A helical minibinder for a Nitrosomonas STAS domain

The site on this STAS domain from Nitrosomonas poses a problem of mixed chemistry. Its largely helical surface sets aliphatic side chains and tyrosine rings among serines and charged groups. A binder has to cover the nonpolar parts while leaving the polar groups either a partner or access to water.

Target sequence: MHRCGESSVAGTDARIRLEGNRLFVGGPVTYDNVVEVIRTGDAAIKADDMLIDLAGVTWVDSSAVSMLLEWMRTAQTYDRRIEFINLPSNLADLIELYDVGSLIPTDKPAESV

Starting binder sequence: SQEELEMFKSLKSIFEDLLSEAARKIKNLPEGEVKERRRLEKQYRNVAEVIMEIHNMIQALEN

The two are predicted to dock like this:
Amino acid sequence: MHRCGESSVAGTDARIRLEGNRLFVGGPVTYDNVVEVIRTGDAAIKADDMLIDLAGVTWVDSSAVSMLLEWMRTAQTYDRRIEFINLPSNLADLIELYDVGSLIPTDKPAESV
Amino acid sequence: SQEELEMFKSLKSIFEDLLSEAARKIKNLPEGEVKERRRLEKQYRNVAEVIMEIHNMIQALEN
């Protein structure tokens, strides 16, 4: 991958903001930045039920699916309800690829488990 | 960093749990469930590929 001074994505760390019980994730979510995003979300979920808004997510790789599943694991561990909304199509495509949609609650009604 | 390495190992374990669950479902699937078996086997392969991808990233960080 060439990184020779291209700055079209300058300041491109993923951004994560907590406002009440709503967690906003923005920017790219890739192996380069997912660790910080996961940690912040884990801390929020441990503290409260959470609505996770993914509208601002731009680029993803498999780490983004890992992020969702880790947050589900944390929610299950701490008996929290979480929901993902505004799932971008690139992330939805990966979820479908790994066939894990039944494990990830979205704004669609889940079949009973 | 060391923290990144530990997180990637944790992420890998998530998919390893998915792989184990898929394998368990395949093992317990009643005979004659051809469509469901094919679906679970596809999930197994896809998850295995992600595990290998994360493994390669862990190895790159350790080297």

The 63-residue binder meets the site with two helices. Helix 1 runs from target Y31 and V35 toward target V100, and helix 2 runs back from target D99 and Y98 to target S62 and Y31. Every structure and binding outcome here comes from computation, not from experiment. Each step makes one substitution in the baseline, the best design so far, and is compared with it.

Step 1. With M7Q, the binder is predicted to bind much more weakly. M7, in helix 1, rests against target V35 and I38, whereas the glutamine variant has no reliably modelled pose. Glutamine has a similar reach but ends in a polar amide, which probably finds nothing on these aliphatic side chains to replace its hydrogen bonds to water. M7 stays.

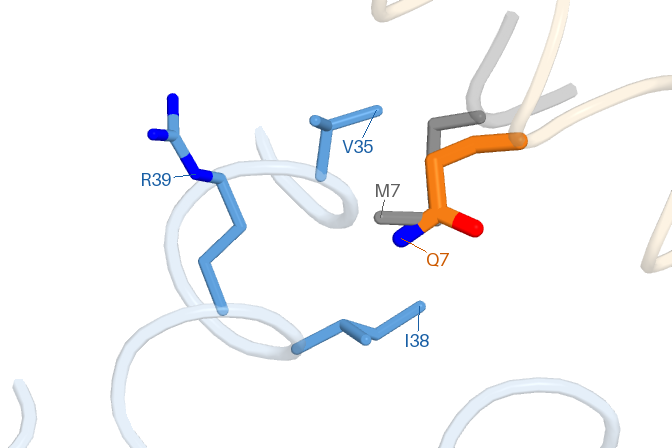
M7Q, with the old side chain in gray, the new one in orange and target V35, I38 and R39 in blue. In every panel, a dashed line is a polar contact in that particular model; the text follows the consensus of the predictions, so the two can differ.

Step 2. V50M gives a design that is predicted to bind far more weakly. V50 sits in helix 2 against target S62 and Y98, and with methionine there the binder's placement becomes uncertain. Both residues are nonpolar, so the likely difficulty is fitting a longer chain into a space suited to compact valine. The baseline is unchanged.

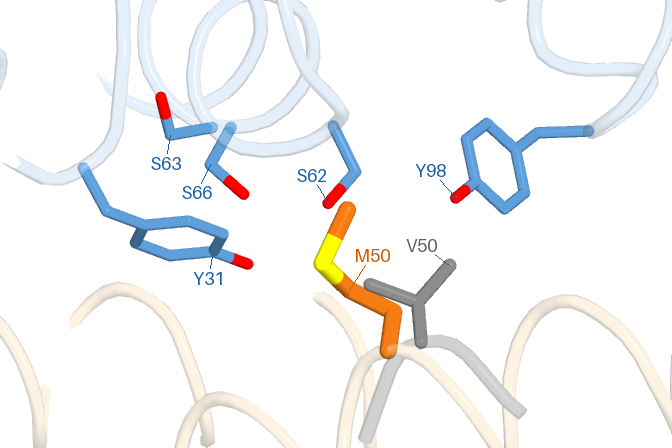
V50M beside target Y31, S62, S63, S66 and Y98.

Step 3. The L11N variant is predicted to bind more weakly. In the baseline, L11 of helix 1 lies against target I38 and S66; the variant cannot be placed with confidence. Asparagine is shorter and more polar, and any hydrogen bond it might offer the serine seems a poor trade for leucine's nonpolar packing. Leucine is retained.

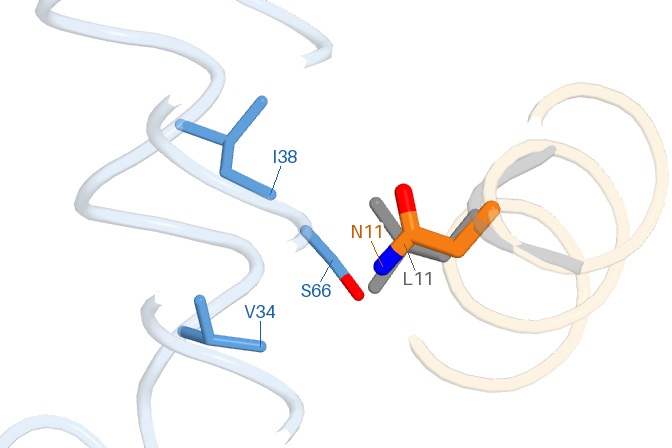
L11N, laid onto the earlier design's pose, with target V34, I38 and S66.

Step 4. After Q43M in helix 2, the design is predicted to bind more weakly. Q43 leans on D99 in a target loop, and no dependable arrangement emerges for the methionine variant. An aspartate and its neighboring backbone plausibly favor an amide, which can donate hydrogen bonds, over a thioether, which cannot. Q43 stays.

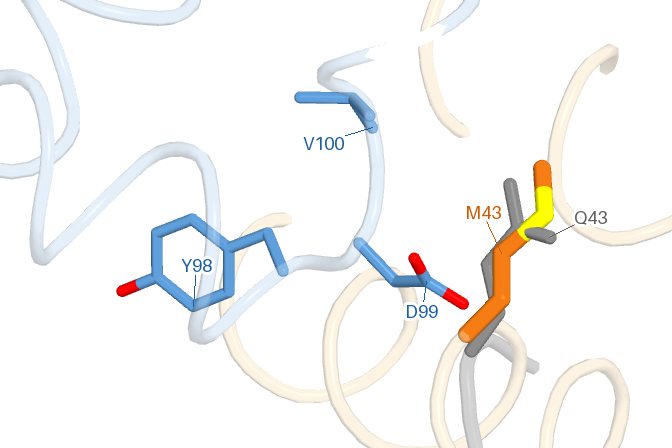
Q43M next to target Y98, D99 and V100.

Step 5. L18I, in helix 1, yields a design that is predicted to bind much more tightly. Leucine contacts target V100, while isoleucine keeps that contact and also reaches target L103. Elsewhere, binder Q43 gains a hydrogen bond to the backbone of target D99. The two side chains are isomers, so the benefit probably comes from shape: branching nearer the backbone may seat the helix better on this nonpolar patch. L18I enters the baseline.

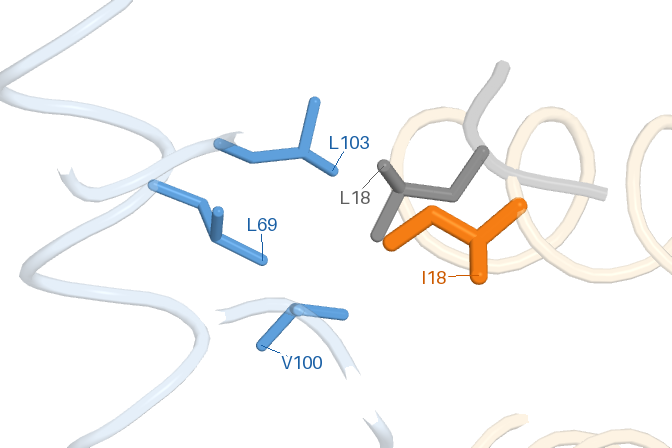
L18I among target L69, V100 and L103.

Step 6. Carrying I18F, the binder is predicted to bind far more weakly. The fit of I18 against target V100 and L103 gives way to an ill-defined complex. Leucine, isoleucine and phenylalanine are all hydrophobic, which suggests that this position selects for size and shape and that a rigid ring is too bulky. I18 is kept.

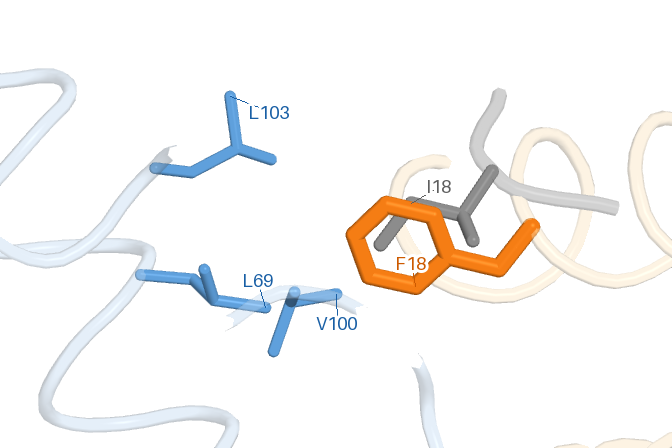
I18F with target L69, V100 and L103.

Step 7. The helix 2 variant E53I is predicted to bind much more weakly. E53 forms a hydrogen bond with target S62, and the isoleucine variant finds no trustworthy pose. Isoleucine's side chain cannot accept a hydrogen bond from the serine hydroxyl, so the loss of this polar pairing is a reasonable explanation. Glutamate remains.

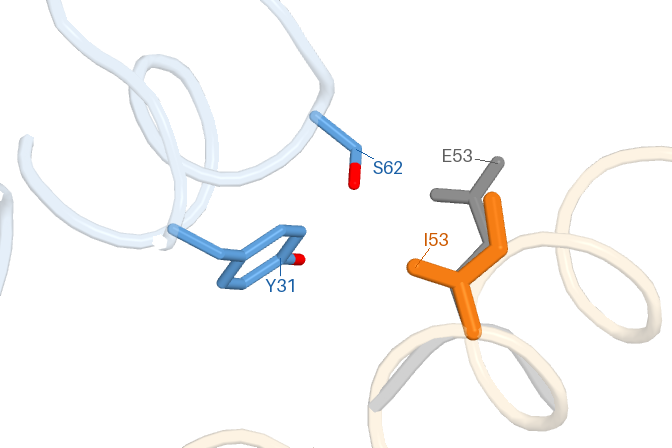
E53I, superimposed on the earlier design's pose, with target Y31 and S62.

Step 8. With F8M in helix 1, the design is predicted to bind more weakly. F8 spans target Y31 and V35, but methionine holds only Y31. Binder M7 picks up a contact with target E70 and binder Q43 with target Y98, while Q43 loses its hydrogen bond to the target D99 backbone. The added contacts apparently do not make up for the ring's coverage and the lost bond. F8 stays.

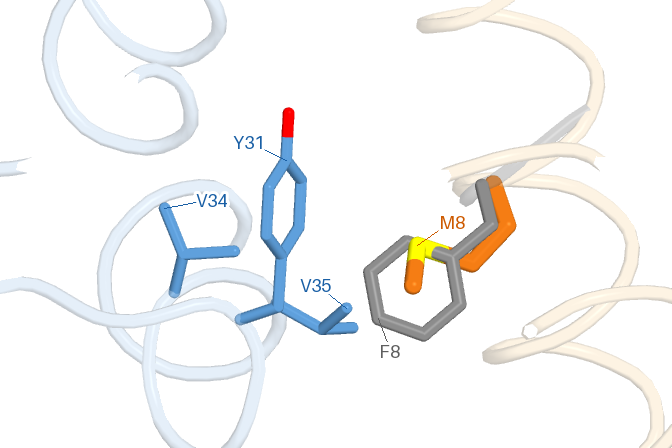
F8M near target Y31, V34 and V35.

Step 9. S10R leaves predicted binding about the same. S10, in helix 1, hydrogen-bonds to target R73; arginine instead lies against target E70 and forms a salt bridge with it. This looks like an even exchange of polar interactions, perhaps because water competes for both. Serine stays in the baseline.

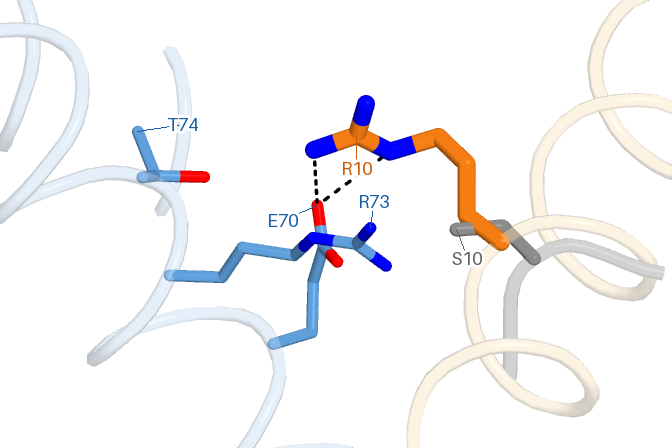
S10R alongside target E70, R73 and T74.

Step 10. The F8V variant is predicted to bind far more weakly. Where phenylalanine covers target Y31 and V35, valine only grazes V35. Binder F15 also loses its contact with target L69, and binder E53 its hydrogen bond to target S62. The order of phenylalanine, then methionine, then valine suggests that position 8 needs reach and breadth, and that it helps to seat the rest of the interface. F8 is retained.

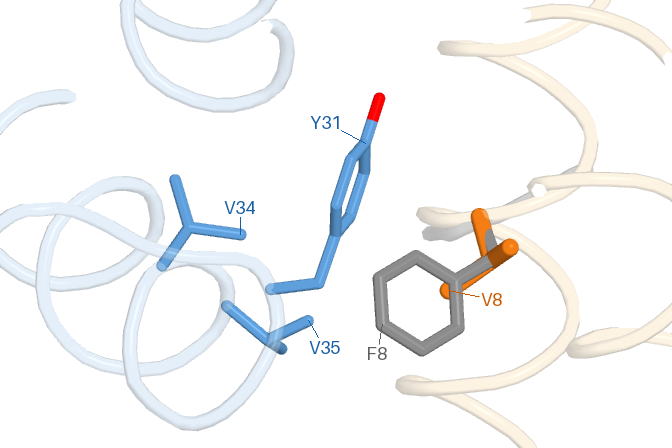
F8V with target Y31, V34 and V35.

Step 11. M7F produces a binder that is predicted to bind much more weakly. Methionine fits against target V35 and I38, but with phenylalanine the bound arrangement is unresolved. Taken with M7Q, this implies that the position needs both nonpolar character and a slender, flexible shape. The baseline keeps M7.

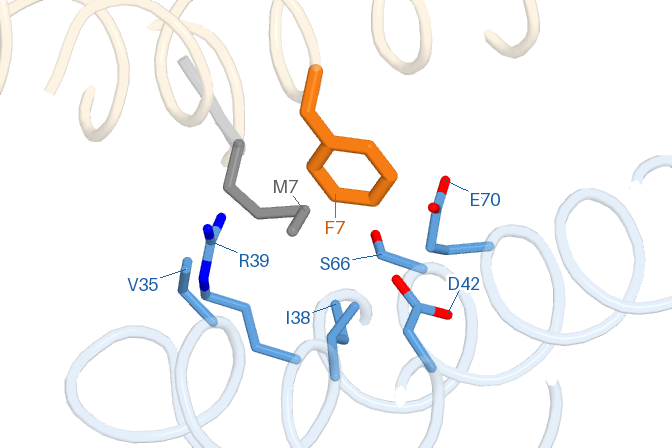
M7F amid target V35, I38, R39, D42, S66 and E70.

Step 12. With F15W in helix 1, the design is predicted to bind much more tightly. Phenylalanine contacts target S66 and L69. Tryptophan keeps L69, extends to target V65 and Y98, and hydrogen-bonds to S66, while binder E53 gains a hydrogen bond to target Y31. The indole appears well matched to this mixed surface, with a larger ring system for the nonpolar groups and an NH for the serine. F15W joins L18I in the baseline.

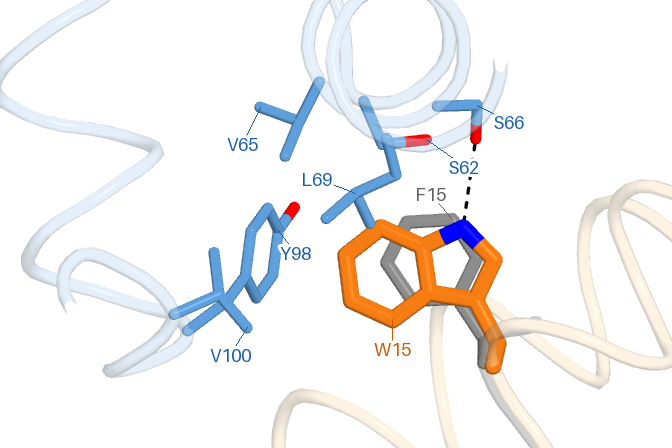
F15W among target S62, V65, S66, L69, Y98 and V100.

Step 13. S10R, now in the W15 background, is predicted to bind about as tightly as the baseline. The serine's hydrogen bond to target R73 is replaced by salt bridges to target D42 and E70 and by packing against E70 and R73. The richer contacts do not account for the level result, though the cost of desolvating and ordering arginine may offset them. The substitution is not carried forward.

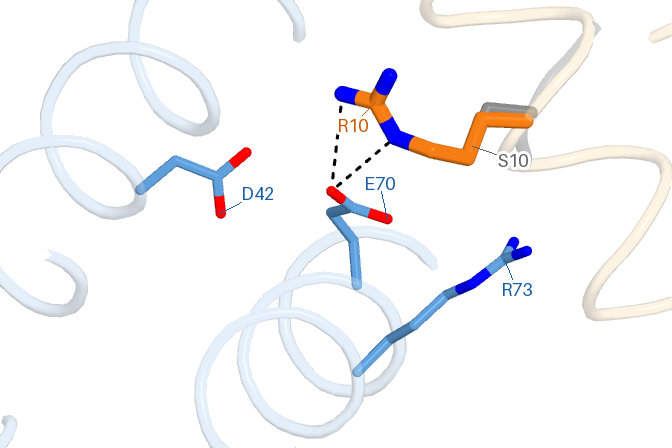
S10R with target D42, E70 and R73.

Step 14. After N46D, the binder is predicted to bind far more weakly. N46, in helix 2, hydrogen-bonds to the backbone of target L97 and lies against L97 and Y98. Aspartate keeps only the Y98 contact, and the hydrogen bonds from binder Q43 to the target D99 backbone and from binder E53 to target Y31 also disappear. The shape hardly changes, so the probable cause is swapping an amide donor for a negative charge that cannot pair with a backbone carbonyl. N46 stays.

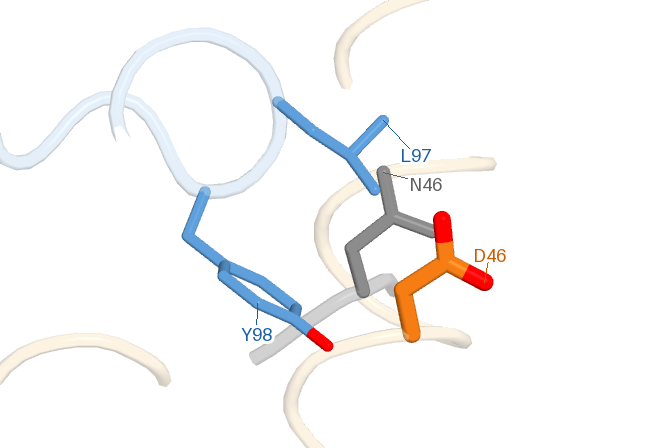
N46D beside target L97 and Y98.

Step 15. S10T makes no clear difference to predicted binding. Threonine merely brushes target E70 and R73, without the hydrogen bond that serine makes to R73. That bond therefore seems to contribute little, in agreement with the arginine variants. The baseline is unchanged.

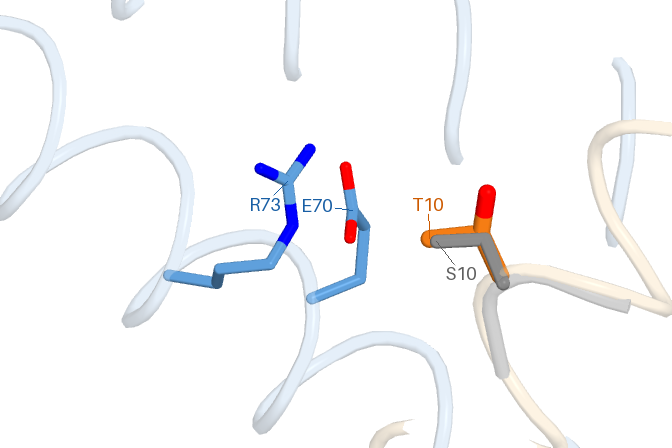
S10T near target E70 and R73.

Step 16. The E4D variant is predicted to bind about as well as the baseline. E4, near the start of helix 1, touches target V35; aspartate preserves this contact and adds a salt bridge to target R39. An ion pair at the edge of an interface may gain little over leaving both charges hydrated. E4 remains.

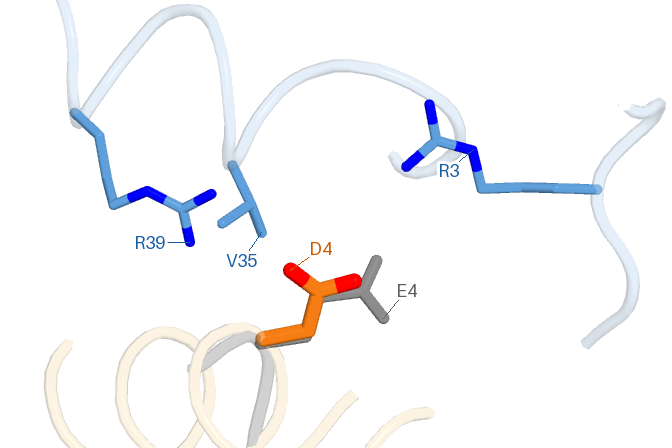
E4D with target R3, V35 and R39.

Step 17. With A22V, predicted binding is essentially unchanged. Neither alanine nor valine at this helix 1 position makes a persistent contact with the target, so the added nonpolar bulk presumably has nothing there to cover. Alanine is kept.

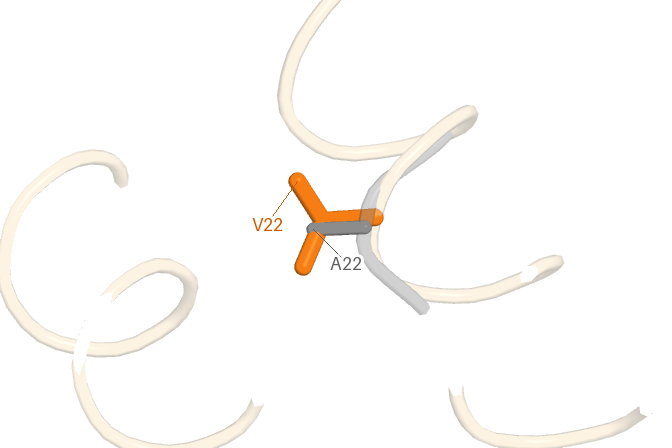
A22V, with no target residue close enough to be drawn.

Step 18. E4M gives a design that is predicted to bind on a par with the baseline. Methionine rests on target V35, as glutamate does. Since glutamate, aspartate and methionine all fare alike, this contact appears to require neither a negative charge nor an exact length. E4 stays.

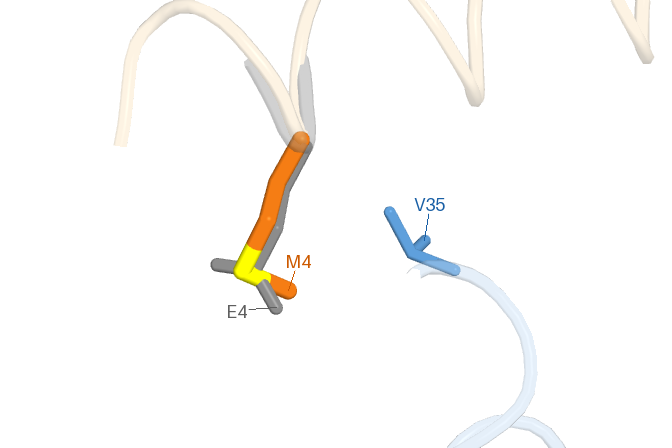
E4M next to target V35.

Step 19. After S10E, predicted binding stays about level. Glutamate lies against target R73 and forms a salt bridge in place of serine's hydrogen bond, but it also brings its negative charge close to target E70. Attraction and repulsion may cancel, although the similar results for arginine and threonine point more simply to a tolerant position. S10 is retained.

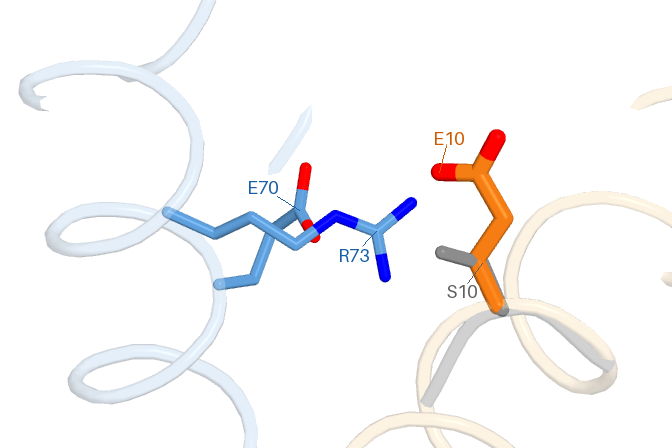
S10E alongside target E70 and R73.

The best design overall is the baseline from step 12, which carries L18I and F15W. It is predicted to bind much more tightly than the start, and its interface is modelled with confidence.

Final binder sequence: SQEELEMFKSLKSIWEDILSEAARKIKNLPEGEVKERRRLEKQYRNVAEVIMEIHNMIQALEN

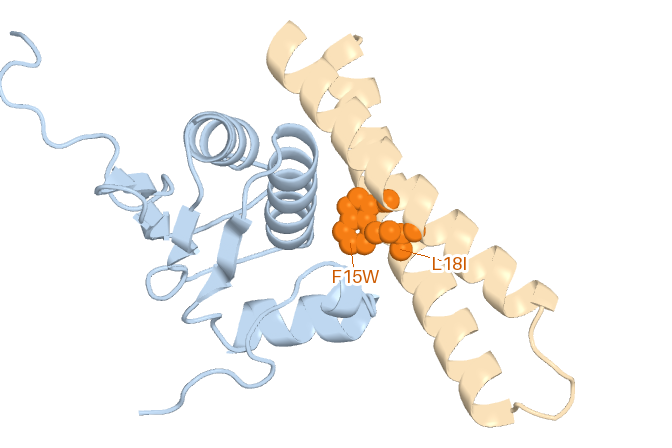
The whole final complex, with the target in pale blue, the binder in pale orange and the side chains changed by F15W and L18I as orange spheres.

Against this target, the predictions favor a closely fitted nonpolar face on binder helix 1. Position 7 suits a flexible methionine against target V35 and I38, position 8 a broad aromatic ring across target Y31 and V35, and position 11 a leucine beside target I38 and S66. Tryptophan is favored at position 15, where it covers target V65, L69 and Y98 and hydrogen-bonds to S66. At position 18, isoleucine fits target V100 and L103 best of the residues tried.

On helix 2, the predictions favor a compact valine at position 50, flanked by polar side chains with specific partners. The amides of binder Q43 and N46 bond to the target backbone from L97 to D99, and binder E53 pairs with target S62 and Y31. Binder I54 and M57 also contact target Y31, and binder R39 pairs with target D99, but their importance is untested. Binder positions 4, 10 and 22 tolerate the substitutions tried, and new salt bridges from 4 or 10 bring no clear predicted gain.

The binder changes to avoid, by the same predictions, are polar amides at 7 or 11, bulky rings at 7 or 18, smaller side chains at 8, a longer one at 50, nonpolar replacements at 43 or 53, and a negative charge at 46.